# Fitting a nanobody to a universal stress protein

How can one binder suit a surface that is both greasy and acidic? This site on a universal stress protein from Accumulibacter sp. is largely helical, and it sets I48, F51, V56 and Y60 among the aspartates D47, D59, D63 and D71. Nonpolar groups gain from burial, while carboxylates resist it unless a polar partner replaces their water.

Target sequence: MNPHWLLPVDGSLAALRAVDHALGEVLGATTAPAISLVNVQRPLPSDITRFVSGTVVHDYHHDTGETALADARARLEDAGVAYSEHVLVGEAAPTISNFARENGCTLIIMGSRGLGTVSGILLGSVTSRVVHLTDLPVVVVK

Starting nanobody (VHH): QVQLVESGGGLVQVGGSLRLSCVVSGSISNIEAMGWYRQAPGKRREMVADIFIGSITIYAGSVKGRFTISRDNAKKTSYLQMNNVKPEDTGVYYCRLLSDSKYWGQGTQVTVSS

Predicted structure:
Amino acid sequence: MNPHWLLPVDGSLAALRAVDHALGEVLGATTAPAISLVNVQRPLPSDITRFVSGTVVHDYHHDTGETALADARARLEDAGVAYSEHVLVGEAAPTISNFARENGCTLIIMGSRGLGTVSGILLGSVTSRVVHLTDLPVVVVK
Amino acid sequence: QVQLVESGGGLVQVGGSLRLSCVVSGSISNIEAMGWYRQAPGKRREMVADIFIGSITIYAGSVKGRFTISRDNAKKTSYLQMNNVKPEDTGVYYCRLLSDSKYWGQGTQVTVSS
């Protein structure tokens, strides 16, 4: 089995700490894993998508996803670590879980919290839901 | 060729107001969305607000309730009204237009001073 790690990011500091942790593990590993860096965008509401072209919908999600990926991308590029990156559209936790299954990921590494998480919560809602939905090992980085 | 030109940037005191404008020049027929992004030094460019056909708006959480985006279709212009500005609103503000293609302006600096 070839190791393939999934790194979901949302632009939060917690997600970046998860990326930094993953980089430390990659650089120490005897077998370099494949890395998938993903951001999941919520779909634009139907009030908008009924009136704009599919091109505009795609460009909007691409732009907002690229913004969310930018800091994590920079960390991987600076470390010289190979990766693929993906902007996905859907509900975050099921989309992460489905991507991992459909692409043969062997591990998910994610932050304990995301954007908008209130102080004092141990796990954000996306992280806790991913742990519930997937059969894969999940590393939760604080 | 399509060009986006931002104006209205400058120095503003904390709690003050500023209005940015973005004028579209050139041949473009179906402006489906206009938006504003910003970038502070050393940080990623982030979405501030978007306005779509039908005047439906989306705002970043950090500006909701303080900033208002609008558009004037006849003038091919987008406006960003920035009220109750905070130091974290400092950055270069970019206009972005979506149609068949995507276009970016060159940016206008906003500096919030205490």

Every structure and outcome here is a computational prediction, not a measurement. Numbering runs sequentially along each chain and follows no antibody scheme. Residues belong to the binder unless labelled as the target's. Each variant is built on and compared with the working design, the best so far.

## 1. L98A and K102N

Q: In CDR3, L98 rests against target V56 and Y60, and K102 forms a salt bridge with target D63. What do L98A and K102N do?

A: They are predicted to diminish binding sharply, and no reliable complex emerges. Lost nonpolar bulk, lost charge or both could be responsible. The starting design stays.

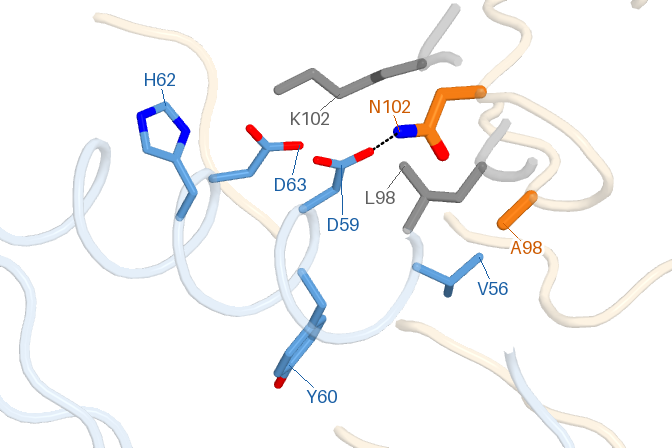
L98A and K102N near target V56, Y60 and D63, with old side chains gray, new ones orange and target residues blue. Only one of the repeated predictions is pictured each time, with dashes for its possible hydrogen bonds; a bond that most other predictions lack is treated as absent in the text.

## 2. D50E and D100E

Q: D50 in CDR2 lies against target Y60, while D100 in CDR3 has no lasting contact. What if D50E and D100E lengthen both acids?

A: The pair is predicted to be strongly deleterious, leaves the placement uncertain and is dropped. An extra methylene at 50 may crowd the tyrosine, though D100E could contribute.

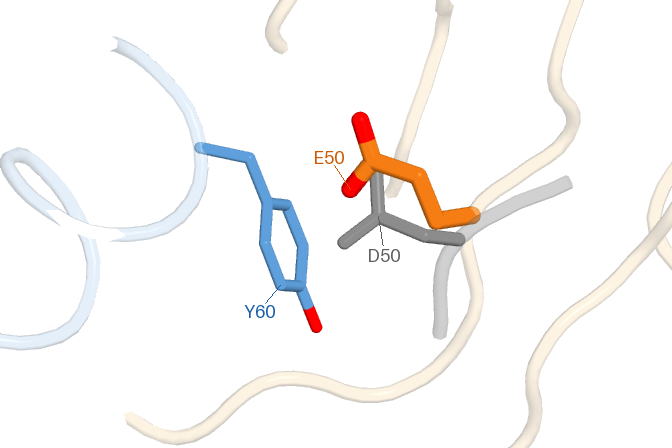
D50E beside target Y60.

## 3. F52I

Q: F52 in CDR2 nestles against target L44, I48 and Y60. Can F52I do the same job?

A: Predicted binding falls steeply, with no trustworthy docking, so F52 stays. Isoleucine is also hydrophobic, which suggests that the ring's size or flat shape matters.

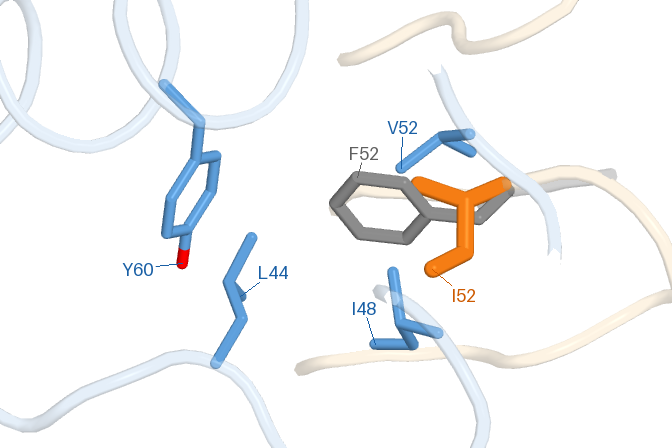
F52I laid onto the earlier design's pose, with target L44, I48, V52 and Y60.

## 4. E32D and D50E

Q: E32 in CDR1 touches target V52 and V56 and hydrogen-bonds to target S53, including its backbone. D50 meets target Y60. How do E32D and D50E fare?

A: Although both keep their charge, they are predicted to diminish binding greatly and are discarded. The complex is poorly defined. Aspartate at 32 may fall short of target S53, but D50E clouds that reading.

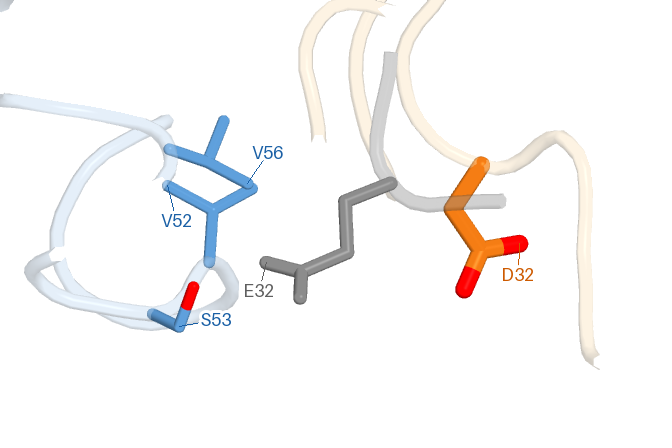
E32D laid onto the earlier design's pose, near target V52, S53 and V56.

## 5. E32G and D100T

Q: E32 engages target V52, S53 and V56, whereas D100 has no regular partner. What follows from E32G with D100T?

A: A heavily deleterious effect is predicted, with no dependable pose, and neither mutation is kept. Glycine removes the hydrogen-bonding side chain at 32, a plausible but unisolated cause.

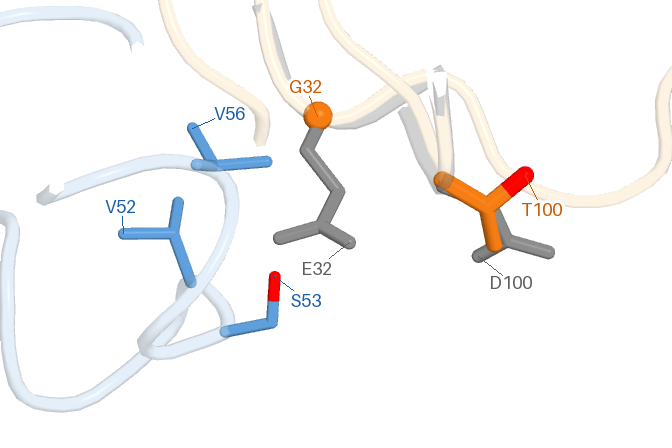
E32G and D100T laid onto the earlier design's pose, with target V52, S53 and V56.

## 6. I53V and L98I

Q: I53 in CDR2 leans on target F51, and L98 on target V56 and Y60. What comes of I53V and L98I?

A: This variant is predicted to diminish binding severely and cannot be placed with confidence. Shortening one side chain and moving the other's branch point may spoil the fit. The starting design stands.

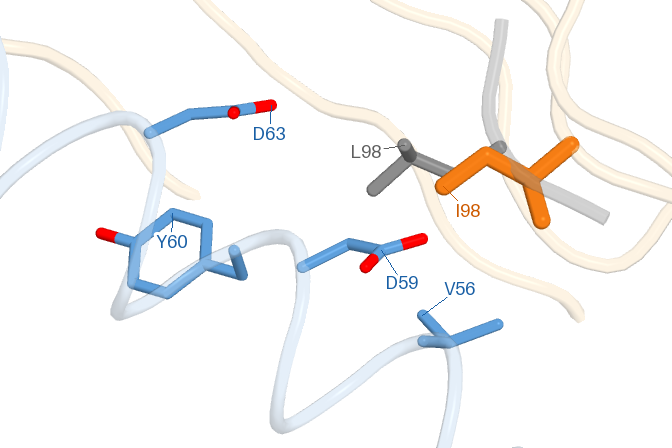
L98I near target V56, D59, Y60 and D63.

## 7. S55D and L98R

Q: S55 in CDR2 makes no steady contact, and L98 covers target V56 and Y60. What happens when S55D and L98R introduce charges?

A: Together they are predicted to boost binding, and this becomes the working design. R98 keeps leucine's contacts and adds salt bridges to target D59 and D63. R96 and K102 also pair with target D59, while framework R44 loses a hydrogen bond to the backbone of target T67.

Arginine probably suits this spot because its hydrocarbon stem covers nonpolar surface while its tip reaches the acids. D55 finds no partner, though an indirect contribution remains possible.

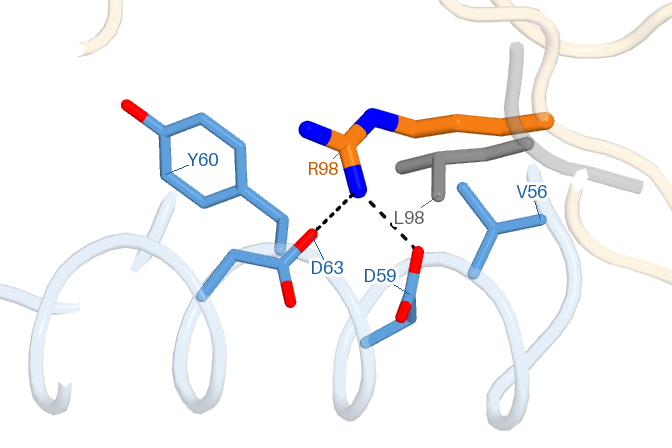
L98R with target V56, D59, Y60 and D63.

## 8. I58V and R98Y

Q: I58 in CDR2 contacts target I48, and R98 spans target V56, Y60, D59 and D63. How do I58V and R98Y compare?

A: They are predicted to be deleterious and are set aside. Y98 still touches target V56 and Y60 but forms no salt bridges, and R96 and K102 lose theirs to target D59. V58 only grazes target L44, I48 and Y60. Weaker charge pairing and looser packing may both count.

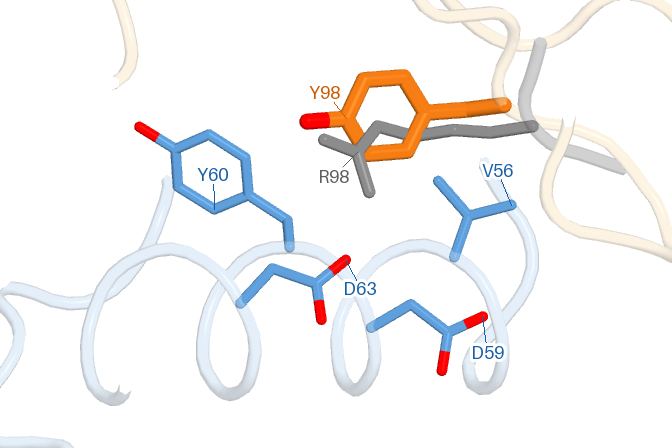
R98Y with target V56, D59, Y60 and D63.

## 9. I56S

Q: I56 in CDR2 presses against target D47 and I48. What does the smaller, polar side chain of I56S bring?

A: The mutation is predicted to be beneficial and joins the working design. S56 hydrogen-bonds to target D47 and still touches target I48, and D50 gains a hydrogen bond to target Y60. A hydroxyl is probably a better neighbour for the carboxylate than a hydrocarbon is. The gain comes even though R96, R98 and K102 all lose their salt bridges to target D59.

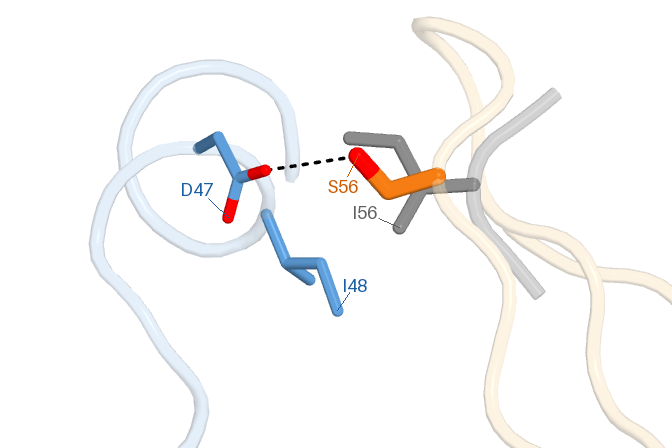
I56S beside target D47 and I48.

## 10. F52K and R98Q

Q: F52 now sits against target I48, V52 and Y60. R98 touches target V56 and Y60 and pairs with target D63. Where do F52K and R98Q lead?

A: Modelled binding drops greatly, so both are rejected. The nanobody adopts a different pose, in which neither new residue holds a steady contact. Losing the ring and the salt bridge together may leave too little to anchor the earlier arrangement.

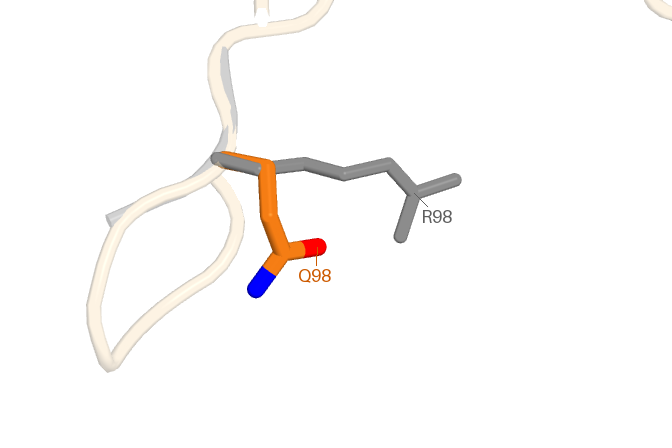
R98Q with the old binder laid onto the new pose, and no target residue close enough to be drawn.

## 11. D50E and F52Y

Q: D50 touches and hydrogen-bonds to target Y60, and F52 contacts target I48, V52 and Y60. What is the effect of D50E with F52Y?

A: They are predicted to be highly deleterious, give no convincing complex and are not retained. The added hydroxyl may suit its nonpolar surroundings poorly, but D50E alone might explain the result.

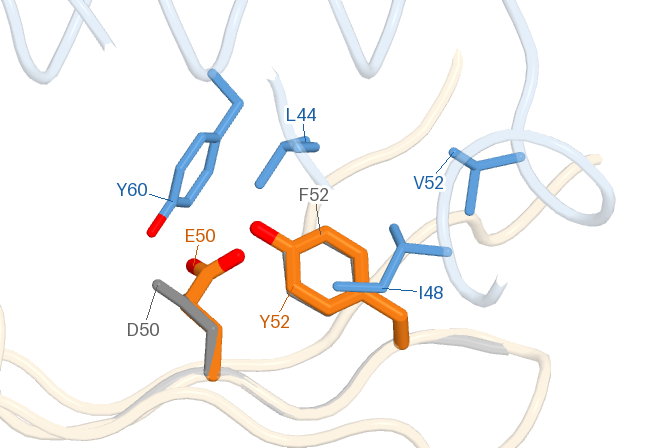
F52Y and D50E laid onto the earlier design's pose, with target L44, I48, V52 and Y60.

## 12. I53F and S56D

Q: I53 touches target F51 and V52, while S56 contacts target I48 and hydrogen-bonds to target D47. What do I53F and S56D change?

A: The prediction is greatly diminished binding, so the working design holds. F53 keeps only target F51 and D56 only target I48, and the hydrogen bond from D50 to target Y60 disappears. Repulsion between D56 and target D47 is a likely factor, though the bulkier F53 may contribute.

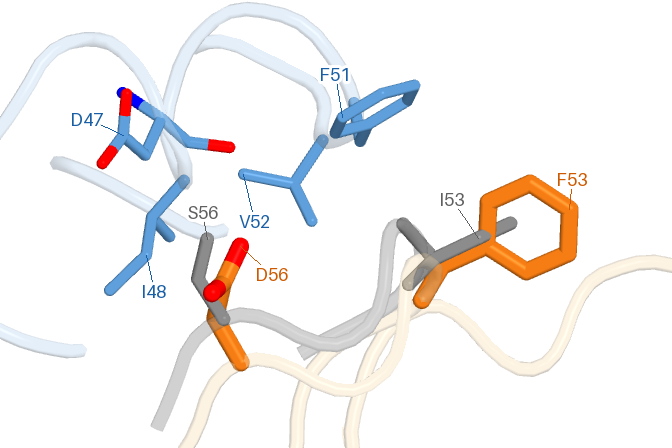
S56D and I53F near target D47, I48, F51 and V52.

## 13. D50Y

Q: D50 lies against target Y60 and hydrogen-bonds to it. How does D50Y alone fare?

A: It is predicted to diminish binding drastically, with no credible pose, and D50 remains. Since glutamate here also appears only in poorly scoring variants, the space may need a short hydrogen-bond acceptor.

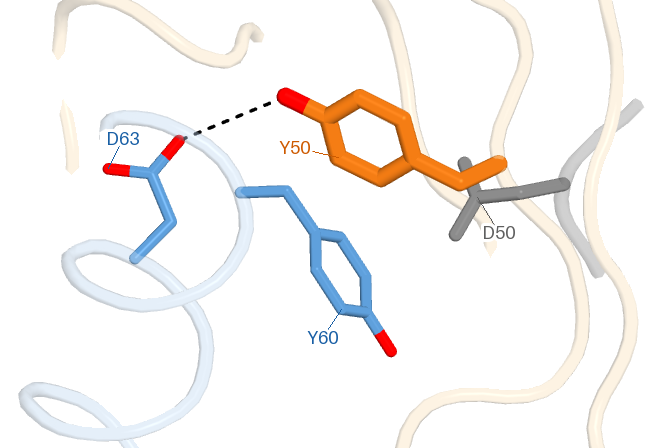
D50Y near target Y60 and D63.

## 14. I53M and K102S

Q: I53 contacts target F51 and V52. K102 touches target D59 and forms a salt bridge with target D63. What results from I53M and K102S?

A: The combination is predicted to boost binding and becomes the working design. M53 touches only target F51, S102 has no persistent partner, and I58 gains contact with target Y60. These contacts do not readily explain the gain. Flexible methionine may let CDR2 settle better, but neither mutation is tested alone.

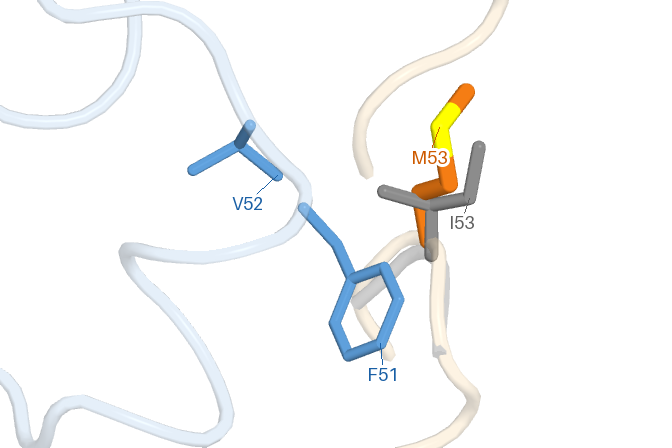
I53M beside target F51 and V52.

## 15. D50E and I58Q

Q: D50 hydrogen-bonds to target Y60, and I58 lies against target I48 and Y60. What about D50E with I58Q?

A: Both are left behind, as the pair is predicted to be severely deleterious and yields no reliable placement. Glutamine brings a polar amide to a nonpolar contact, and the longer acid may again fit badly.

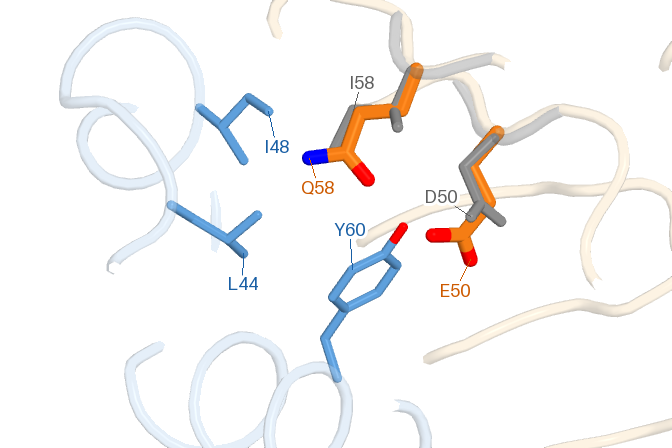
I58Q and D50E laid onto the earlier design's pose, with target L44, I48 and Y60.

## What this target wants

The best design is variant 14, which carries I53M, S55D, I56S, L98R and K102S. It is predicted to bind far better than the start, with a confidently modelled interface.

Final sequence: QVQLVESGGGLVQVGGSLRLSCVVSGSISNIEAMGWYRQAPGKRREMVADIFMGDSTIYAGSVKGRFTISRDNAKKTSYLQMNNVKPEDTGVYYCRLRSDSSYWGQGTQVTVSS

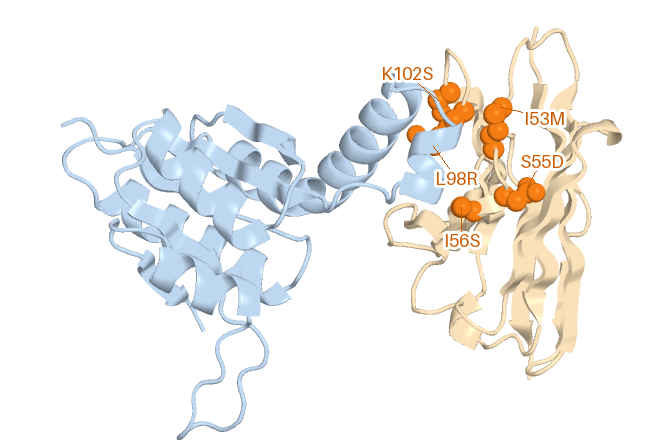
The final complex, with the target pale blue, the binder pale orange and side chains that differ from the start as orange spheres.

The predictions favor nonpolar CDR2 side chains over the target's hydrophobic patch: phenylalanine at 52 against target I48, V52 and Y60, methionine at 53 against target F51, and isoleucine at 58 against target I48 and Y60. Around these they favor polar groups of the right reach, with E32 for target S53, D50 for target Y60 and S56 for target D47.

Arginine at 98 serves both kinds of surface, covering target V56 and Y60 while joining R96 in pairing with target D63. Framework R44 pairs with target D71. The salt bridges from K102 and those to target D59 appear dispensable.

The single mutations argue against isoleucine at 52 and tyrosine at 50. With less certainty, because the mutations came in pairs, the predictions also disfavor lengthening D50, shortening E32, replacing I58 or R98, and putting an acid at 56 beside target D47.